The target is a DUF6881 domain-containing protein from Chitinophaga.

Target sequence: MRYLKVIWMHNFDDEPQFIYSEIGDDAYELRKVEIYKDRSFGVASQEFEFGGTALADQQIPDVDAIAGDAEFLPKEITRDEFEDVWSGCINYLAKKR

Starting antibody Fv, numbered sequentially along each chain: VH: EVQLVQSGAEVKKPGESLKISCKGSGYTFTSYSTHWVRQAPGQRLEWMGSIYTKNGITAYNQKFKDRFVFSLDTSVSTAYLQISSLKAEDTAVYYCARYSVDYLDYWGQGTTVTVSS VL: DIQMTQSPSSVSASVGDRVTITCSASQGLSVFLNWYQQKPGKAPKLLIYHFKRLQSGVPSRFSGSGSGTDFTLTISSLQPEDFATYYCQYGLDMPLTFGGGTKLEIK

Predicted structure:
Amino acid sequence: MRYLKVIWMHNFDDEPQFIYSEIGDDAYELRKVEIYKDRSFGVASQEFEFGGTALADQQIPDVDAIAGDAEFLPKEITRDEFEDVWSGCINYLAKKR
Amino acid sequence: EVQLVQSGAEVKKPGESLKISCKGSGYTFTSYSTHWVRQAPGQRLEWMGSIYTKNGITAYNQKFKDRFVFSLDTSVSTAYLQISSLKAEDTAVYYCARYSVDYLDYWGQGTTVTVSS
Amino acid sequence: DIQMTQSPSSVSASVGDRVTITCSASQGLSVFLNWYQQKPGKAPKLLIYHFKRLQSGVPSRFSGSGSGTDFTLTISSLQPEDFATYYCQYGLDMPLTFGGGTKLEIK
């Protein structure tokens, strides 16, 4: 299991600026949070999608390969750091429903 | 032990320039971004911007995009803040800080800058 | 930009008191709320991240809680070294925003 935060450096309003990923041992994404410039967000897992966010359909490269693209600033994070962000989003959605 | 050590206090006149250094130790410098935070006397903390130490890409608070320049020397694990055309309102303490996931976990001791005629 | 509103701006308390400081964010997710302690003449120090998690080395008398955009820092039994200014901060890059601070003074 790997956990990543990626900052995507761009000026578009309709693309996420912050991407949090839970990545399985087979390098496929298991959970994802995308956060936009206006603080709106999307989430995805194998069982659930919200906000136009979907799991990647290809294997996620390692952190150094992602960093090779100047638009992306990746960092490995802990499970607890990812889980806090995921839970924050899920709890927000539970209150709205 | 994670440490950020900044250069010493500066006393300057309006119109001069200065360059503050921030040396990181006890961690892989290029694995964290370095952020700059200003605190004018009696005022709140004010985020100035950041530099990503792996590739040198900067982000500036719009307030500070004009006379303030962030730079790096990764060979000595050091970030720099350069201020040109100093004004009296630049009198402040300037901090560097390490940005972990979404928090500033270690801070430099601060550099006091006094600009007076 | 997210605006952070702290209250009170100052509080006087005695050693041993329970102290509560509040912070309100104009928007955003609670997970990105952090607390910093700054003693006079010193750099800020990270105290609490993700609104509730204590940074390593922070005494257990400090705690954080929050819901939505409203947050509380609590010191359960105030010690002499706790007299400082406390800042809340929204920690996601866009831009990082600090509250105005709460100065905790000896009564």
């Amino acid at each position: 299991m790997r956990y990543l935060k990626v900052i995507w450096m761009h000026n578009f309003d309709d693309e996420p600026q912050f991407i949090y990923s839970e990545i399985g041992d087979d390098a496929y994404e298991l959970r994802k949070v995308e956060i936009y410039k206006d603080r709106s967000f999307g989430v995805a897992s194998q069982e659930f999608e919200f906000g136009g966010t979907a799991l990647a359909d290809q294997q996620i490269p390692d952190v150094d390969a992602i960093a090779g693209d100047a638009e992306f600033l990746p960092k490995e994070i802990t499970r607890d750091e990812f889980e806090d962000v995921w839970s924050g989003c899920i709890n927000y959605l539970a209150k709205k429903r | 032990e994670v440490q950020l050590v900044q250069s010493g206090a500066e006393v300057k006149k309006p119109g001069e320039s200065l360059k503050i250094s921030c040396k990181g130790s006890g961690y892989t410098f290029t694995s964290y971004s370095t952020h700059w935070v200003r605190q004018a006397p009696g005022q709140r903390l004010e985020w100035m911007g950041s530099i990503y130490t792996k590739n040198g890409i900067t982000a500036y608070n719009q307030k500070f995009k004009d006379r303030f320049v962030f730079s790096l020397d990764t060979s000595v694990s050091t970030a720099y803040l350069q201020i040109s055309s100093l004004k009296a309102e630049d009198t402040a303490v300037y901090y560097c800080a390490r940005y972990s996931v979404d928090y500033l976990d270690y801070w430099g001791q601060g550099t006091t800058v006094t600009v007076s005629s | 930009d997210i605006q952070m509103t702290q209250s009170p701006s100052s509080v006087s308390a005695s050693v041993g008191d329970r102290v509560t400081i509040t912070c309100s964010a104009s928007q955003g997710l609670s997970v990105f709320l952090n607390w910093y302690q700054q003693k006079p003449g010193k750099a800020p120090k990270l105290l609490i991240y993700h609104f509730k998690r204590l940074q390593s080395g922070v005494p257990s008398r400090f705690s954080g809680s929050g819901s939505g955009t409203d947050f509380t820092l609590t010191i359960s039994s105030l010690q002499p070294e706790d007299f400082a200014t406390y800042y809340c901060q929204y920690g996601l890059d866009m831009p990082l925003t600090f509250g105005g601070g709460t100065k905790l003074e000896i009564k």

All structures and outcomes here are computed predictions, with no binding measurements behind them.

The first candidate makes the heavy-chain swap L104F in CDR-H3, where the leucine has no stable contact with the target. It is predicted to weaken binding, so the starting design remains the incumbent. The phenylalanine makes no stable contact either, and light-chain S67 loses a hydrogen bond to target K95. The larger ring may disturb packing within the antibody, but the contacts offer no direct explanation.

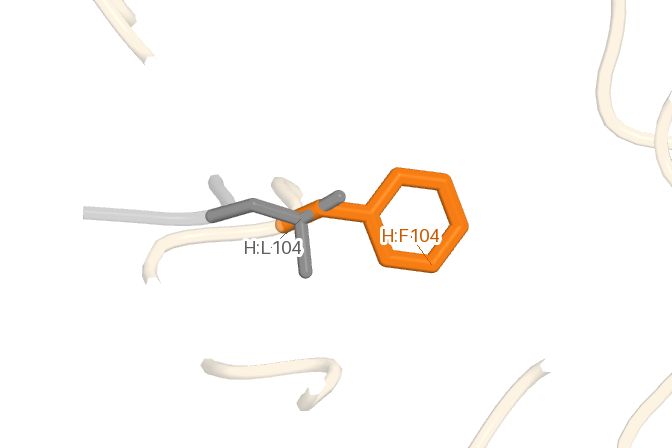
Heavy-chain L104F, with the old side chain gray and the new one orange; target residues, blue in close-ups, are too distant to appear here. Dashes in these pictures mark polar contacts in a single prediction; the text goes by what most predictions agree on, which may be fewer bonds.

The next candidate combines heavy-chain Y32D and Y99E with light-chain S30L. Y32 rests against target K75, Y99 grazes target K5, and S30 has no steady partner. The predicted effect is positive, and all three swaps enter the incumbent. Heavy-chain D32 and E99 form salt bridges with target K75 and K5, respectively. Light-chain L30 settles against target F41 and C89, while its neighbor L29 lets go of target F41 and Y92. Light-chain R53 also gains a salt bridge to target D80. Pairing acids with lysines and covering a nonpolar patch with leucine are both plausible gains, though their shares cannot be separated.

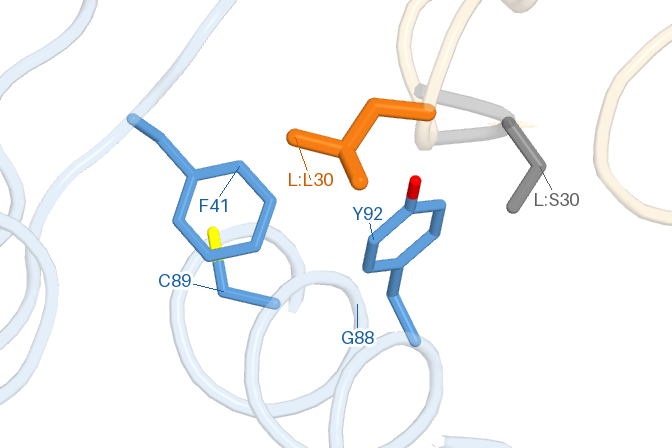
Light-chain S30L with target F41, G88, C89 and Y92.

Heavy-chain V101Y changes a CDR-H3 valine that lies against target K75, I77 and E81. This candidate is expected to be a much weaker binder than the incumbent. The tyrosine keeps those contacts, hydrogen-bonds to the backbone of target E76, and uses its own backbone to bond to target K5. These contacts do not explain the loss, although the ring may be hard to accommodate where a compact valine fits.

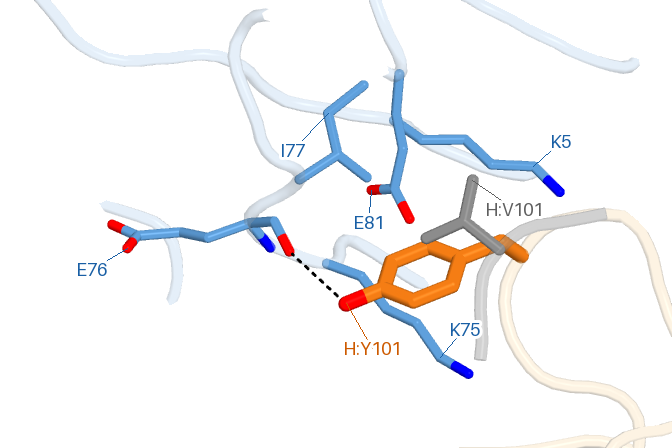
Heavy-chain V101Y among target K5, K75, E76, I77 and E81.

In CDR-L1, light-chain F32I replaces a ring that nestles against target Y20, I35 and V85. The swap is predicted to be strongly deleterious, and F32 stays. Isoleucine only brushes target V85, and neighboring light-chain V31 loses its contact with that residue. Both side chains are hydrophobic, so the likely difference is shape: the broad ring spans a patch that the shorter, branched chain cannot cover.

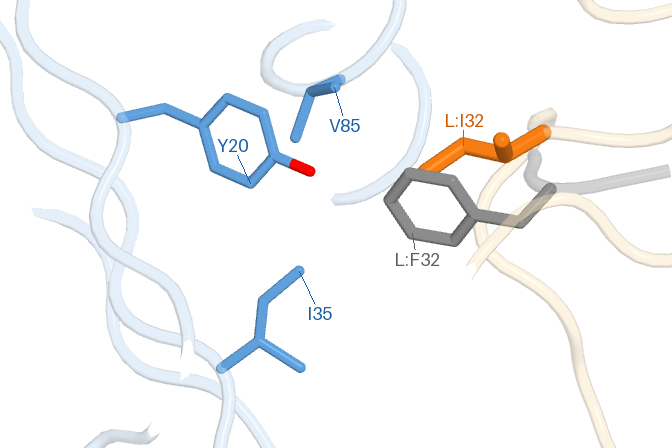
Light-chain F32I beside target Y20, I35 and V85.

Heavy-chain S100L comes paired with light-chain L92Y. The serine lightly touches target K75 and E81, while the CDR-L3 leucine sits against target F18 and I35. Together the swaps are expected to reduce affinity sharply, and neither is kept. The new tyrosine adds contact with target R39, but light-chain Q27 loses its hydrogen bond to that arginine. Heavy-chain L100 only skims target K75, and heavy-chain V101 parts from target E81. Extra bulk at either site may displace useful neighbors.

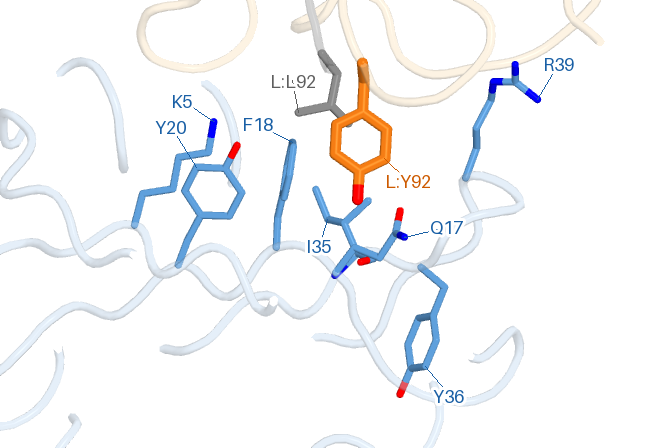
Light-chain L92Y with nearby target residues including F18, I35 and R39.

Heavy-chain D102G acts on a CDR-H3 aspartate that forms a salt bridge with target K5 and a hydrogen bond with target Y20. The predicted effect is strongly negative, so the aspartate is retained. Glycine makes neither interaction, and light-chain F32 also loses contact with target Y20. New hydrogen bonds from heavy-chain S100 to target K75 and E81 apparently cannot replace a carboxylate that holds two partners at once.

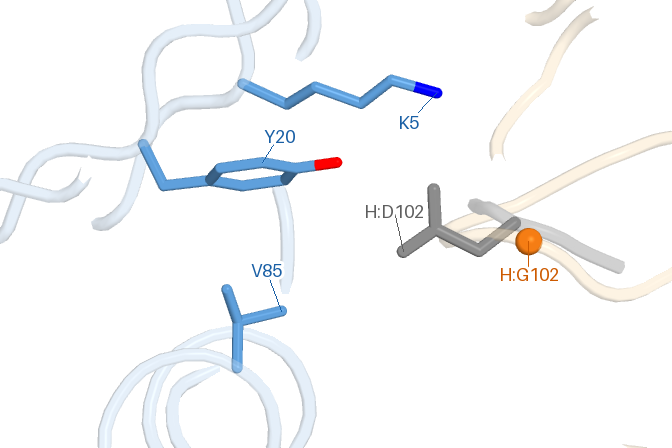
Heavy-chain D102G with target K5, Y20 and V85.

Another candidate carries heavy-chain K54Y and D102Q plus light-chain L30Q. In the incumbent, K54 touches target A67 and hydrogen-bonds to its backbone, D102 holds target K5 and Y20, and L30 covers target F41 and C89. The set is predicted to weaken binding greatly and is dropped. Heavy-chain Y54 contacts target A67 and L73 without the hydrogen bond. Heavy-chain Q102 hydrogen-bonds to both of the aspartate's partners but lacks the charge for a salt bridge, and light-chain Q30 has no lasting contact. Any of these losses could contribute.

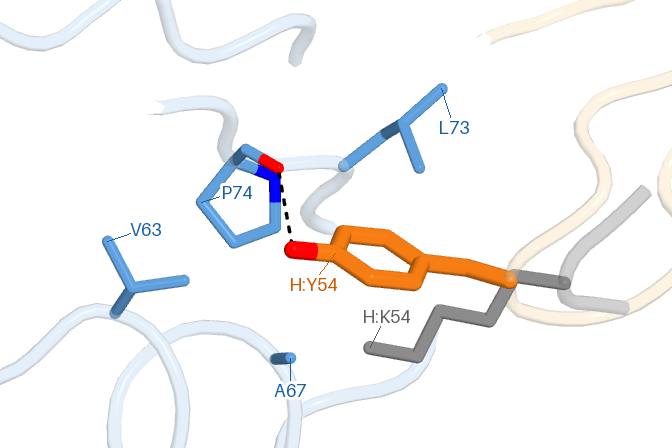
Heavy-chain K54Y near target V63, A67, L73 and P74.

Heavy-chain S100G changes the CDR-H3 serine that grazes target K75 and E81. It is expected to enhance affinity and joins the incumbent. The glycine backbone hydrogen-bonds to target K75, and light-chain framework residue Y49 comes to rest on target E81. Removing the side chain probably lets the loop settle more comfortably. Unlike heavy-chain D102, this serine has little side-chain contact to give up.

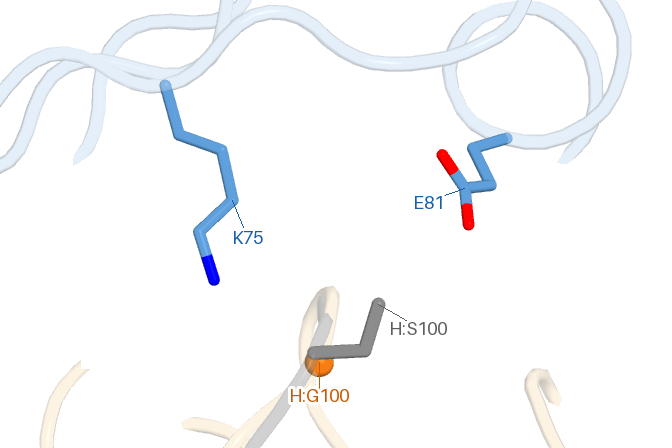
Heavy-chain S100G with target K75 and E81.

Light-chain F32I is now tried on the updated incumbent, where the phenylalanine still meets target Y20, I35 and V85. The result is expected to be a far weaker binder, and the swap is rejected. Isoleucine contacts only target V85, and gains elsewhere, including a salt bridge from heavy-chain K54 to target D64, do not compensate. The same outcome in two backgrounds supports the idea that the ring's reach matters.

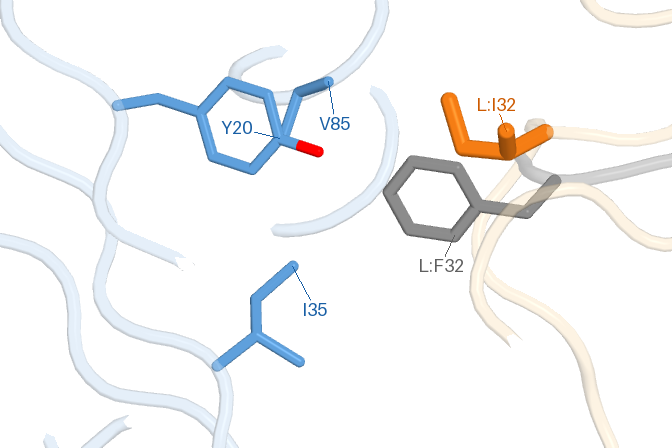
Light-chain F32I in the updated background, with target Y20, I35 and V85.

Heavy-chain S31G and light-chain Y90F alter a serine at the fringe of target K75 and a tyrosine lying against target R39. The pair is predicted to be neutral, leaving the incumbent in place. Glycine still grazes the lysine, and phenylalanine still leans on the arginine. With those contacts preserved, neither hydroxyl appears essential in this background.

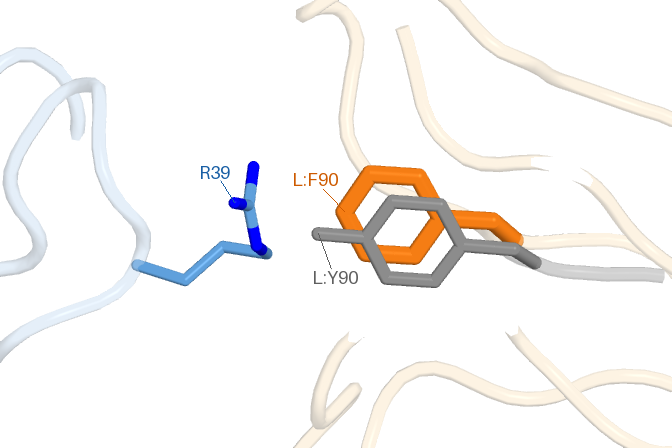
Light-chain Y90F next to target R39.

Heavy-chain L104F returns, this time with light-chain L96Y in CDR-L3. Neither leucine has a steady contact with the target. The combination is predicted to strengthen binding, and both swaps are carried forward. Neither new ring engages the target, and the hydrogen bond from light-chain S67 to target K95 again disappears, so target contacts do not explain the gain. The rings might improve packing between the antibody's two domains. Although L104F alone is predicted to be deleterious in the starting design, L96Y cannot simply take the credit, because the background has changed too.

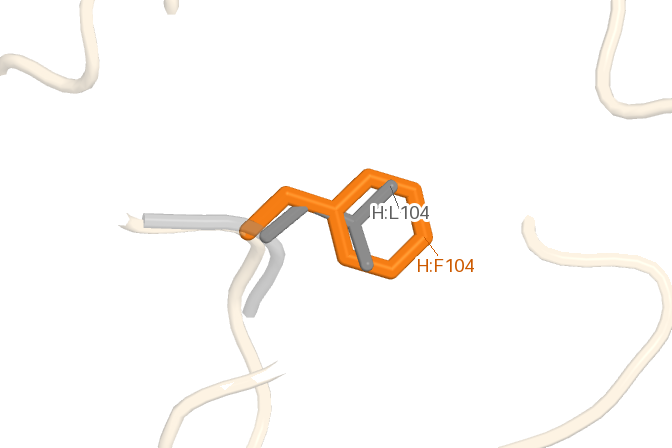
Heavy-chain L104F, with no target residue near enough to be drawn.

Two heavy-chain swaps follow, S31H and Y52I. The CDR-H1 serine skims target K75, and the CDR-H2 tyrosine rests on target L73. Predicted affinity is essentially unchanged, and the incumbent stands. Histidine remains at the edge of the lysine, while isoleucine takes over the contact with the leucine. An aliphatic side chain seems sufficient for this small nonpolar contact.

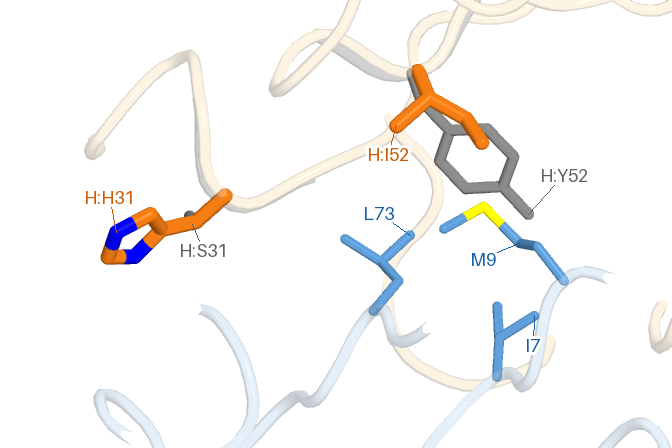
Heavy-chain Y52I and S31H with target I7, M9 and L73.

Heavy-chain D32W and Y52N arrive with light-chain V31Y. The old residues supply, respectively, a salt bridge to target K75, contact with target L73 and contact with target V85. This candidate is predicted to be severely deleterious and is set aside. Its placement on the target is too uncertain for new contacts to be read. Lost charge pairing, lost nonpolar contact and crowding by larger rings are all possible causes.

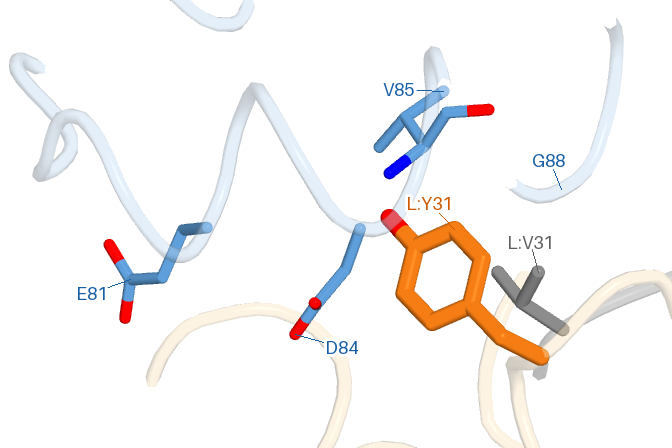
Light-chain V31Y with target E81, D84, V85 and G88.

A further candidate joins heavy-chain E99S and G100N to light-chain L33S. In the current incumbent, E99 hydrogen-bonds through its backbone to target K75, G100 only brushes that lysine, and L33 has no steady target partner. The swaps are expected to reduce affinity substantially, and none is adopted. Neither serine holds the target, heavy-chain N100 merely grazes target K75 and E81, and light-chain Y49 loses contact with target E81. Light-chain G28 and L30 also release target R39 and F41, respectively, which suggests that CDR-L1 shifts as well as CDR-H3.

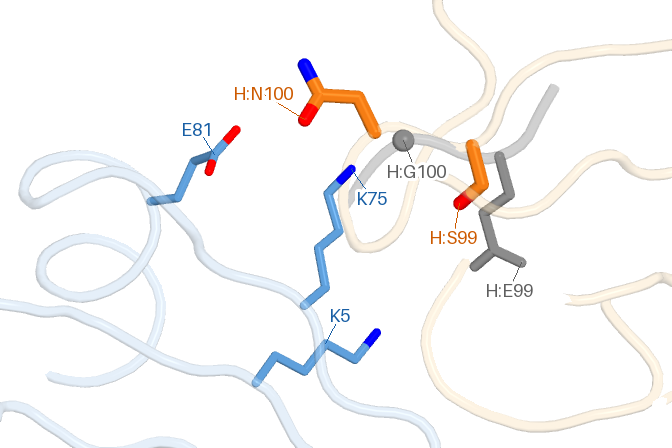
Heavy-chain G100N and E99S with target K5, K75 and E81.

Light-chain D93N exchanges an acid for its amide at a CDR-L3 position that touches target F18. The predicted effect is neutral, so D93 remains. Asparagine keeps that contact and adds a hydrogen bond to the backbone of target K37, while light-chain S67 regains its bond to target K95. Such bonds may bring little net benefit when they replace similar ones with water.

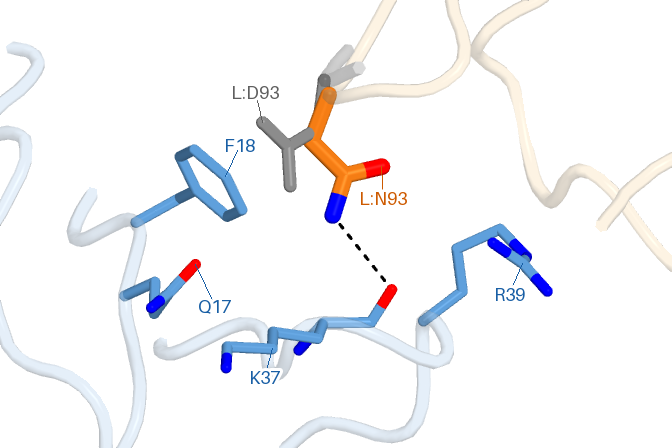
Light-chain D93N with target Q17, F18, K37 and R39.

Heavy-chain Y52W is combined with light-chain G28K and R53Y. Y52 contacts target L73, the G28 backbone hydrogen-bonds to target R39, and R53 in CDR-L2 forms salt bridges with target D80 and D84. Binding is predicted to weaken greatly, and the incumbent is kept. The tryptophan spreads across target I7, L73 and K75, and the new lysine preserves the backbone bond. Light-chain Y53, however, only skims target D84 and S87, and heavy-chain Y103 loses its hydrogen bond to target E81. Removing the arginine's salt bridges is a likely cause, though no candidate tests it alone.

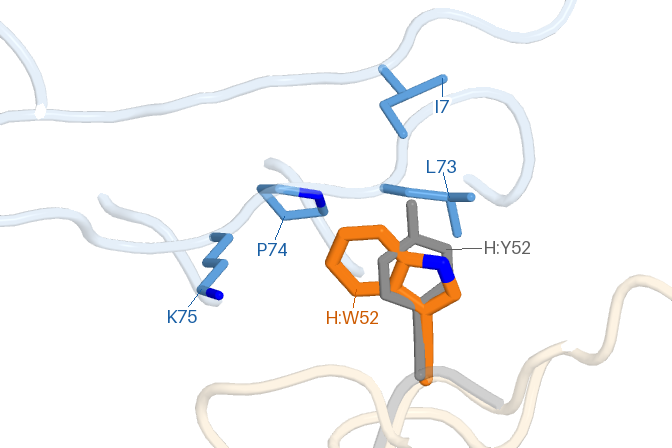
Heavy-chain Y52W with target I7, L73, P74 and K75, the old binder overlaid on the new pose.

The best design overall carries heavy-chain Y32D, Y99E, S100G and L104F with light-chain S30L and L96Y. It is expected to be a much stronger binder than the starting antibody, and its interface is predicted with confidence.

Final sequence: VH: EVQLVQSGAEVKKPGESLKISCKGSGYTFTSDSTHWVRQAPGQRLEWMGSIYTKNGITAYNQKFKDRFVFSLDTSVSTAYLQISSLKAEDTAVYYCAREGVDYFDYWGQGTTVTVSS VL: DIQMTQSPSSVSASVGDRVTITCSASQGLLVFLNWYQQKPGKAPKLLIYHFKRLQSGVPSRFSGSGSGTDFTLTISSLQPEDFATYYCQYGLDMPYTFGGGTKLEIK

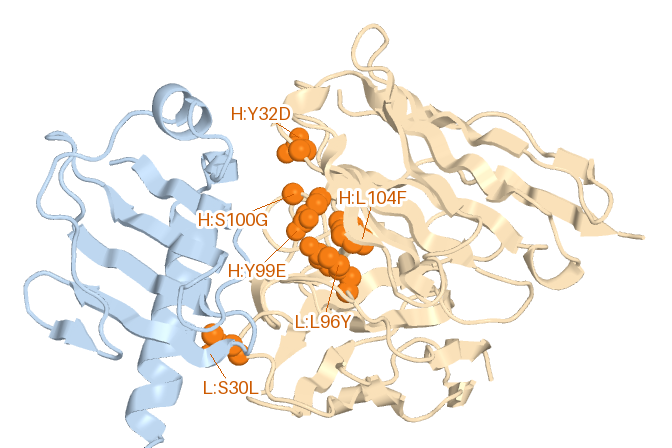
The whole final complex, with the target pale blue, the binder pale orange and the side chains that differ from the start as orange spheres.

Against this target, the predictions favor matched charges in two regions. Target K75 and K5 pair with acids at heavy-chain 32 and 102. Glutamate at heavy-chain 99 belongs to the favored set too, although its salt bridge to target K5 does not persist in the final model. The target's acidic helix takes light-chain R53 against D80 and D84, supported by hydrogen bonds from light-chain H50 to target D84 and from heavy-chain Y103 to target E81.

For nonpolar contacts, the predictions favor an aromatic ring at light-chain 32 over target Y20, I35 and V85, leucine at light-chain 30 against target F41 and C89, and compact valine at heavy-chain 101 against target I77. They also favor glycine at heavy-chain 100 and, as a pair, aromatics at heavy-chain 104 and light-chain 96. Light-chain Q27, G28 and Y90 complete the interface around target R39.

Heavy-chain 31 and 52 and light-chain 90 and 93 appear to tolerate some variation. The predictions argue most clearly against replacing the light-chain F32 ring with a branched chain, stripping the heavy-chain D102 side chain, or putting a bulky ring at heavy-chain 101. With less certainty, since those swaps come in groups, they also disfavor larger residues at heavy-chain 100 and loss of charge at heavy-chain 32 or light-chain 53.